# Design review of a minibinder against a CCDC81 HU domain-containing protein

The target, a CCDC81 HU domain-containing protein from Araneoidea (possibly a single domain of it): MKSIEEVFKEAAELPYSLMGKEITMEDAVTIWKAVGKFIRYYLQQDKHVILPNIGKFYVQEVKIPVAHNPARCLCRKRLVFQISSQLALNFRIKFSPDQIEDPNPQIRVNRSTVSCLCHKPRFKVDLCLREIVAYVFDRLAAKIPVQLPFTGIGVLIIKGETYRMLFDDRFTTKIEEADCIKEIL

The starting minibinder, 89 residues long: NDDDEEILAEIEELARQHGGDDDPDFMAELAGASDVETAFYLLYRFLFRKARARDYDDDDDDDDDDDYDDLYDAFLALYFAYRRSERRQ

This is the structural model for those sequences.
Amino acid sequence: MKSIEEVFKEAAELPYSLMGKEITMEDAVTIWKAVGKFIRYYLQQDKHVILPNIGKFYVQEVKIPVAHNPARCLCRKRLVFQISSQLALNFRIKFSPDQIEDPNPQIRVNRSTVSCLCHKPRFKVDLCLREIVAYVFDRLAAKIPVQLPFTGIGVLIIKGETYRMLFDDRFTTKIEEADCIKEIL
Amino acid sequence: NDDDEEILAEIEELARQHGGDDDPDFMAELAGASDVETAFYLLYRFLFRKARARDYDDDDDDDDDDDYDDLYDAFLALYFAYRRSERRQ
């Protein structure tokens, strides 16, 4: 799997990139790890977490009948990633329009909070995020598959007209350990 | 070529719409850009410098961040329209 260090090295090769000029590789990696902490923290609180221009992470509840007894179901949480409509429309990536009427609150990745988490100035957090977005868009414009690792969460893979998020097993298990069996009323 | 001149003009207009005229050295540098890739680099750097200047000079209210995000979104749209056009050559 591609590391985030490799992603930033490739981003630095883009002609407009400021990687290595205005932000060090070390700072960029530190900031990206803090973005991962932000996302993991709010996913554990059942919030929808929006990473602008890339997509949204959330937890979906799925009810599965346990047996022929209609008074029982298994309530299982699963992690979901949905690509942004901007990416999908610009690059003709197949996606289903989301039902955003989920009652759980939405939060965007907050630059000031990430800055506090990693002890880096807010303008460097901005640059790091914009370098990642530009990298993804540029590779998709060149029809090169994208592998974008999210530290402690998973890996986003965009290839051809499809995408998937390969969630990390340890994080998935942590999320899925809530409520194994519920009574249906 | 005619497509490049149109893109250069759009880059200049985008910069003016987002405060480029307040930085005449930047606008002069942009007007002197010899190719589209240089113009995009200058616009991207302008975006970064705006963000940095905001962090140092402001008590930081988040209101100005909306204009900054709008410029970045416009940069993306224009740059990747250019990239798609270039690949058809």

The site combined a helical stretch of the target, from Arg122 to Ala142, with a loop carrying Tyr16, Leu18 and Glu22. The binder met this mixed hydrophobic and charged surface with its third and fourth helices. All structures and effects on binding described here were computed, not measured.

1. Asp65Glu lengthened a binder loop residue that had no lasting contact with the target. After this substitution, the binder was predicted to bind about as before. Glu65 formed a salt bridge with target Arg111, but an ion pair from a presumably mobile loop may be worth little. The starting design remained the current lead.

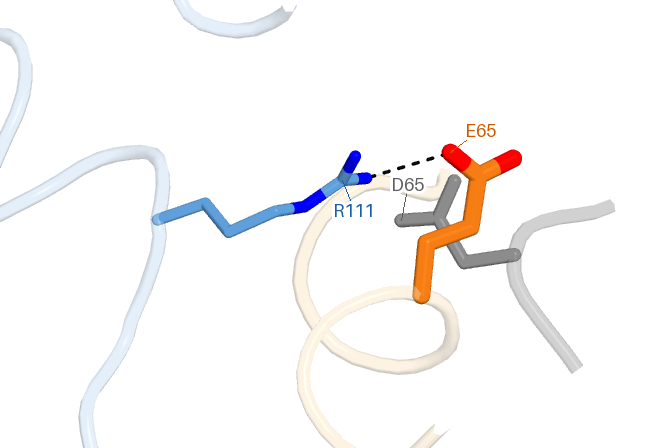
Asp65Glu beside target Arg111, with the old side chain in gray, the new one in orange and the target residue in blue. Dashes in these pictures mark polar contacts in a single prediction; only those that persist from model to model count as bonds in the text.

2. This variant combined Ala51Tyr, Asp73Glu, Leu76Tyr and Phe80Tyr. On the target, Ala51 had grazed Phe123 and Asp126, Asp73 had hydrogen-bonded to Asn53, Leu76 had covered Val133 and Phe137, and Phe80 had met Phe137 and Asp138. Checked in silico, the set looked like a wash and was dropped. The pose shifted and the tyrosines found new partners, including target Arg111, Tyr16 and Ala141. Lost hydrogen bonds to target Asn53 and Glu131 may have offset those gains.

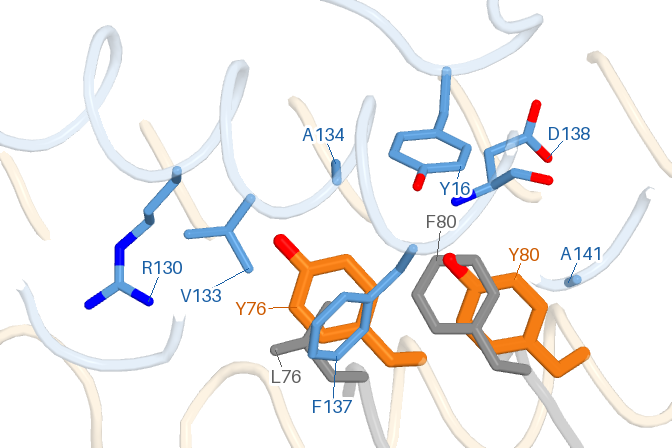
Phe80Tyr and Leu76Tyr with target Tyr16, Val133, Ala134, Phe137, Asp138 and Ala141.

3. The binder was changed by Phe48Ala, removing a third-helix ring that lay against target Leu18, Glu22, Phe123 and Leu127. The predicted result was impaired binding. Alanine only brushed the target, probably leaving this largely hydrophobic patch underfilled, and Phe48 stayed.

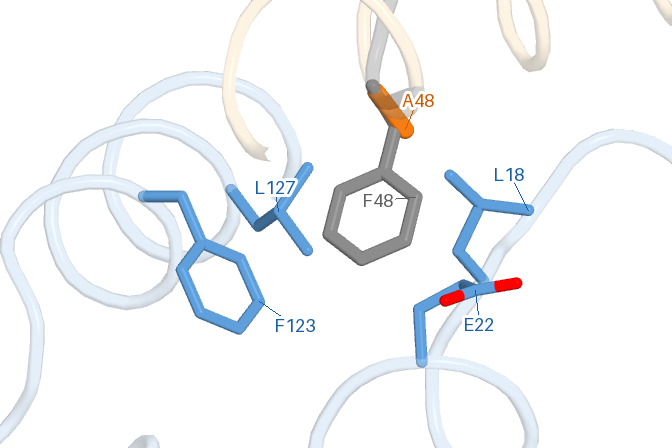
Phe48Ala with target Leu18, Glu22, Phe123 and Leu127.

4. Tyr41Pro, Tyr44His, Arg45Met and Phe48Asn altered the third helix together. Tyr41 had rested on target Tyr16, Tyr44 on target Tyr16, Leu18, Leu127 and Glu131, and Phe48 on the patch just described, while Arg45 had skimmed target Leu18. In this variant, modelled binding was far weaker than in the current lead. The pose moved, and despite new hydrogen bonds, these positions lost target Phe123, Leu127 and Glu131. Reduced aromatic packing and a helix-straining proline were plausible causes, though neither was isolated.

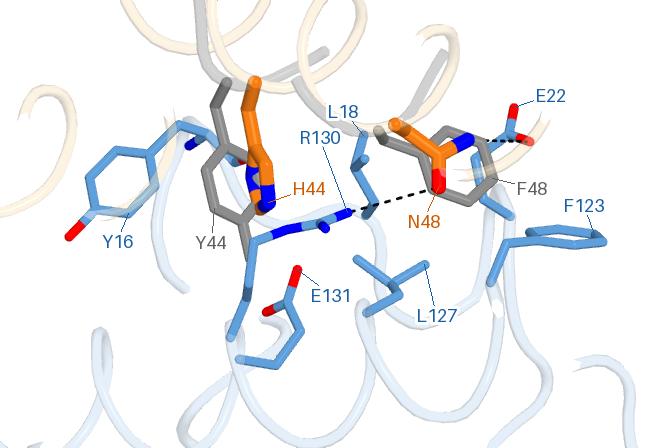
Tyr44His and Phe48Asn with target Tyr16, Leu18, Glu22, Phe123, Leu127, Arg130 and Glu131.

5. Phe48Trp enlarged the ring facing target Leu18, Glu22, Phe123 and Leu127. After this substitution, the binder was expected to bind far more loosely. Tryptophan kept the same partners, but contacts elsewhere disappeared, including binder Arg52's salt bridge to target Glu22. These losses hardly explained so large a drop; the bulkier ring may have fitted poorly.

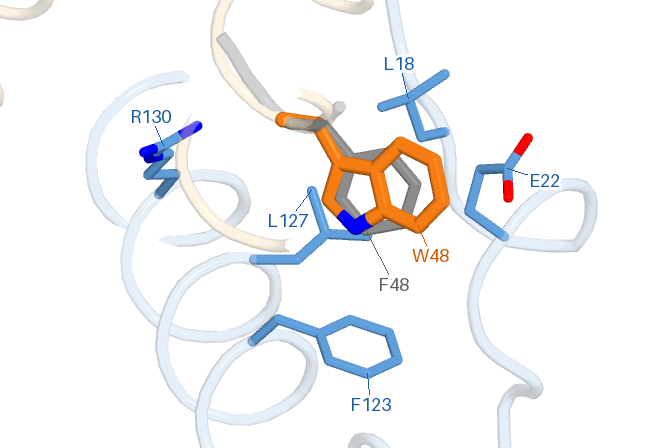
Phe48Trp with target Leu18, Glu22, Phe123, Leu127 and Arg130.

6. Tyr72Phe removed a hydroxyl from the fourth helix, where the tyrosine had packed against target Arg130 and Val133 and hydrogen-bonded to the backbone of Arg130 and Ala134. In silico it looked like an upgrade, and it became the current lead. Phenylalanine kept the packing without those hydrogen bonds, while binder Tyr44 gained one to the backbone of target Glu131. Burying the hydroxyl may have cost more than its bonds repaid.

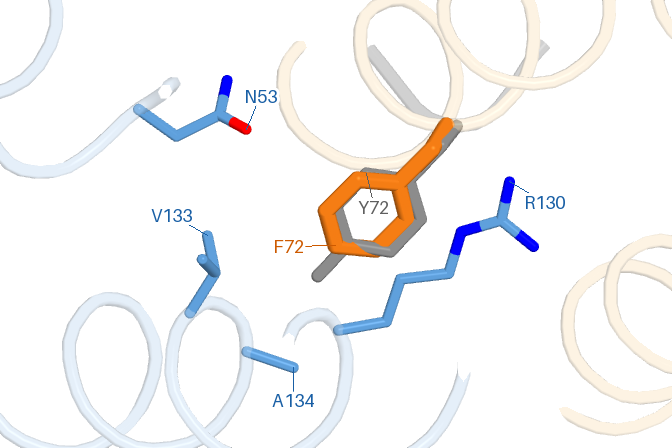
Tyr72Phe with target Asn53, Arg130, Val133 and Ala134.

7. Asp55Ile replaced a third-helix aspartate that lay against target Arg122 and Phe123, hydrogen-bonded to their backbone and formed a salt bridge with Arg122. What followed was a large predicted impairment. Isoleucine retained only the packing, so in this setting the polar bonds were apparently lost without compensation.

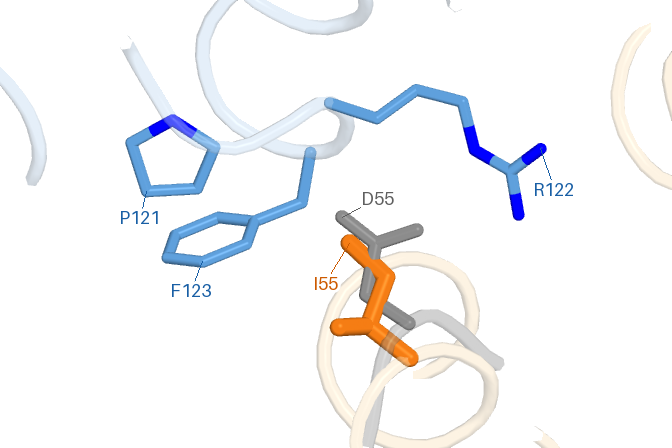
Asp55Ile with target Pro121, Arg122 and Phe123.

8. Arg52Lys kept the positive charge of a third-helix residue that paired with target Glu22 and leaned on Phe123. In this variant, computed binding was about as strong as in the current lead, which was retained. Lysine still met Phe123 but lost the salt bridge. Either that bridge mattered little, or a new one between binder Asp65 and target Arg111 made up for it.

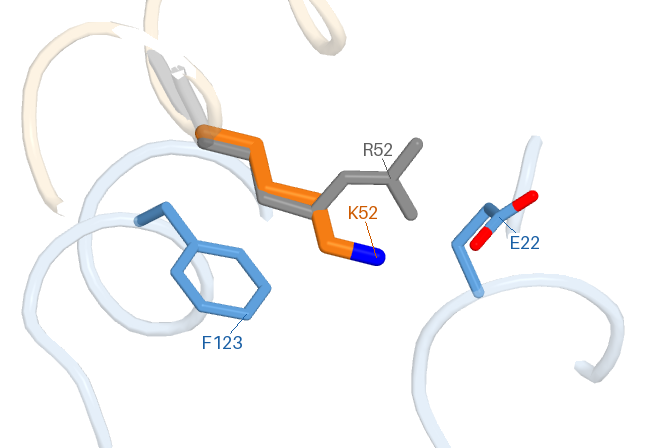
Arg52Lys with target Glu22 and Phe123.

9. Tyr41Trp enlarged a third-helix ring resting on target Tyr16. After the change, the binder was predicted to bind more loosely. Tryptophan also reached target Pro15, but binder Tyr44 lost its contact with target Leu127 and its bond to the Glu131 backbone, suggesting that the larger ring disturbed its neighbour.

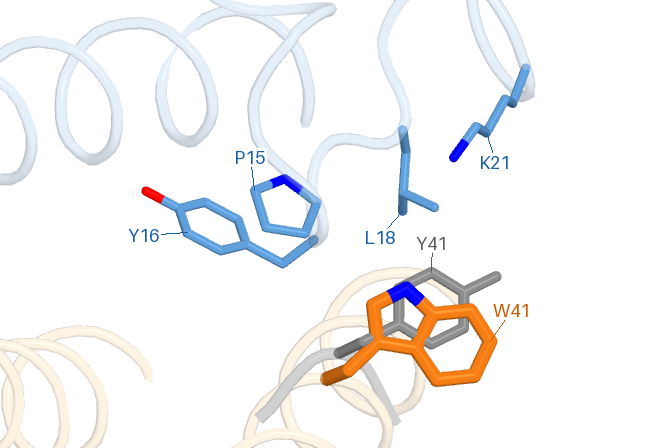
Tyr41Trp with target Pro15, Tyr16, Leu18 and Lys21.

10. Asp60Gly removed a binder loop side chain with no persistent target partner. The computed effect looked negligible, and the substitution was not kept. Glycine made no stable contact either, consistent with a position that contributed little.

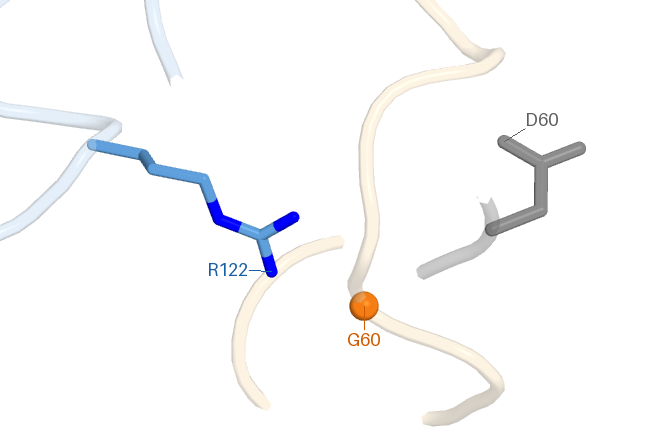
Asp60Gly and target Arg122, with the old binder laid onto the new pose.

11. The binder was changed by Asp69Tyr, at a fourth-helix position that had formed salt bridges with target Arg111 and Arg130. Predicted binding suffered. Tyrosine settled against target Arg108 instead, probably a poor exchange for a negative charge among these arginines.

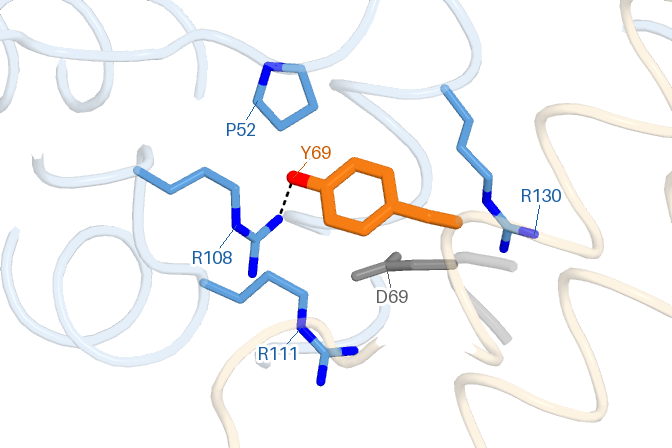
Asp69Tyr with target Pro52, Arg108, Arg111 and Arg130.

12. Tyr79Arg replaced a fourth-helix tyrosine that touched target Tyr16 and Asp138 and hydrogen-bonded to the latter. In this variant, modelled binding was stronger than in the current lead, which it replaced. Arginine kept both partners and formed a salt bridge with Asp138. Its long side chain likely preserved the packing while adding a complementary charge.

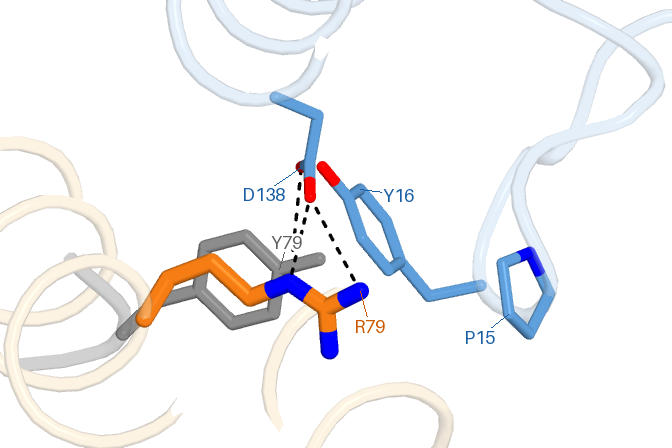
Tyr79Arg with target Pro15, Tyr16 and Asp138.

13. Phe40Leu shrank a third-helix residue that only grazed target Tyr16. Afterwards, the binder was expected to bind less tightly. Leucine had no lasting target contact, but so small a difference did not explain the result. The ring may have supported the binder's own fold.

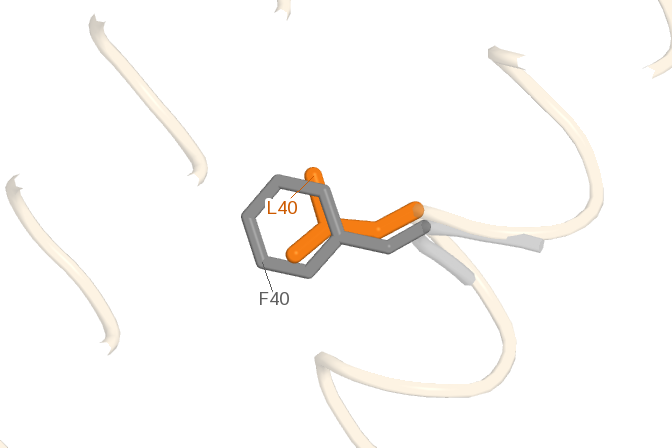
Phe40Leu, with no target residue near enough to be drawn.

14. Arg52Glu, Asp55Leu, Tyr68Leu and Phe80Ile came together. On the target, Arg52 had paired with Glu22 and Asp55 with Arg122, both also touching Phe123. In the current lead, Tyr68 had brushed target Arg130, and Phe80 had rested on target Asn90 and Phe91. Checked in silico, the set looked like an upgrade and became the current lead. Both salt bridges went, but Leu55 spread across target Arg111, Arg122, Phe123 and Asp126, and Ile80 added target Phe137. Glu52 still met Phe123, while Leu68 stayed peripheral. Broader packing may have outweighed the lost ion pairs, though no single substitution could be credited.

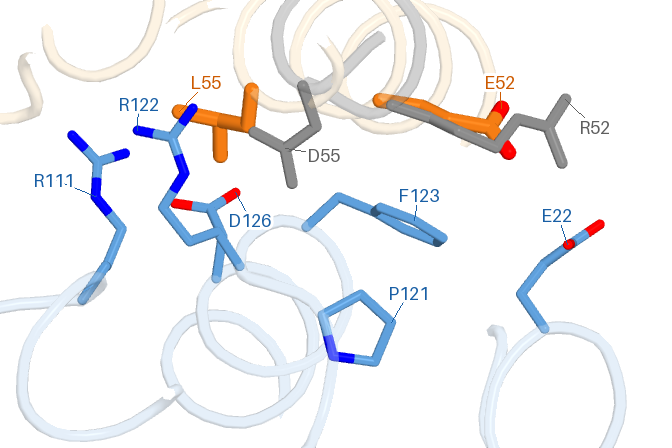
Asp55Leu and Arg52Glu with target Glu22, Arg111, Arg122, Phe123 and Asp126.

15. Leu55Ile changed the branching of the side chain lying on target Arg111, Arg122, Phe123 and Asp126. No net effect on binding was predicted, and leucine stayed. Isoleucine held no stable contact, but binder Tyr56 now packed against and hydrogen-bonded to target Arg122. That compensation may explain why isoleucine was tolerated here and not in variant 7.

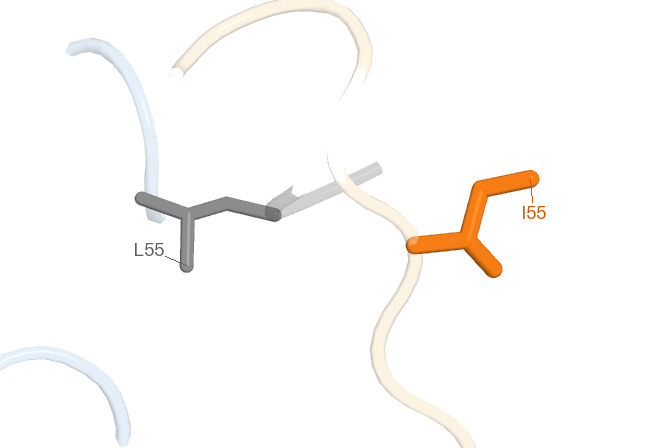
Leu55Ile, with the old binder laid onto the new pose and no target residue near enough to be drawn.

The best design was variant 14, which carried Arg52Glu, Asp55Leu, Tyr68Leu, Tyr72Phe, Tyr79Arg and Phe80Ile. Its interface was confidently modelled, and its predicted binding was far better than that of the starting design.

Its sequence: NDDDEEILAEIEELARQHGGDDDPDFMAELAGASDVETAFYLLYRFLFRKAEARLYDDDDDDDDDDDLDDLFDAFLALRIAYRRSERRQ

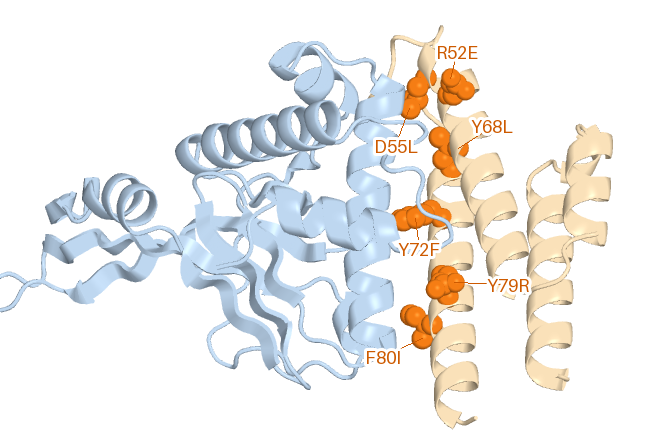
The final complex, with the target in pale blue, the binder in pale orange and side chains that differ from the start as orange spheres.

Overall, the predictions favored an aromatic face on the binder's third helix: Tyr41 and Tyr44 against target Tyr16, Phe48 among target Leu18, Phe123 and Leu127, and Phe40 alongside, although Tyr44 was never varied alone. On the fourth helix they favored a nonpolar ring at 72 against target Arg130 and Val133, an acid at 69 facing the target's arginines, and arginine at 79 opposite target Asp138. Aliphatic side chains at binder positions 55 and 80 were favored only as part of a set. The predictions argued against tryptophan at 41 or 48, smaller residues at 40 or 48, tyrosine at 69, and giving up the polar bonds at 55 with nothing in their place. The substitutions tried in the binder's acidic loop made little computed difference.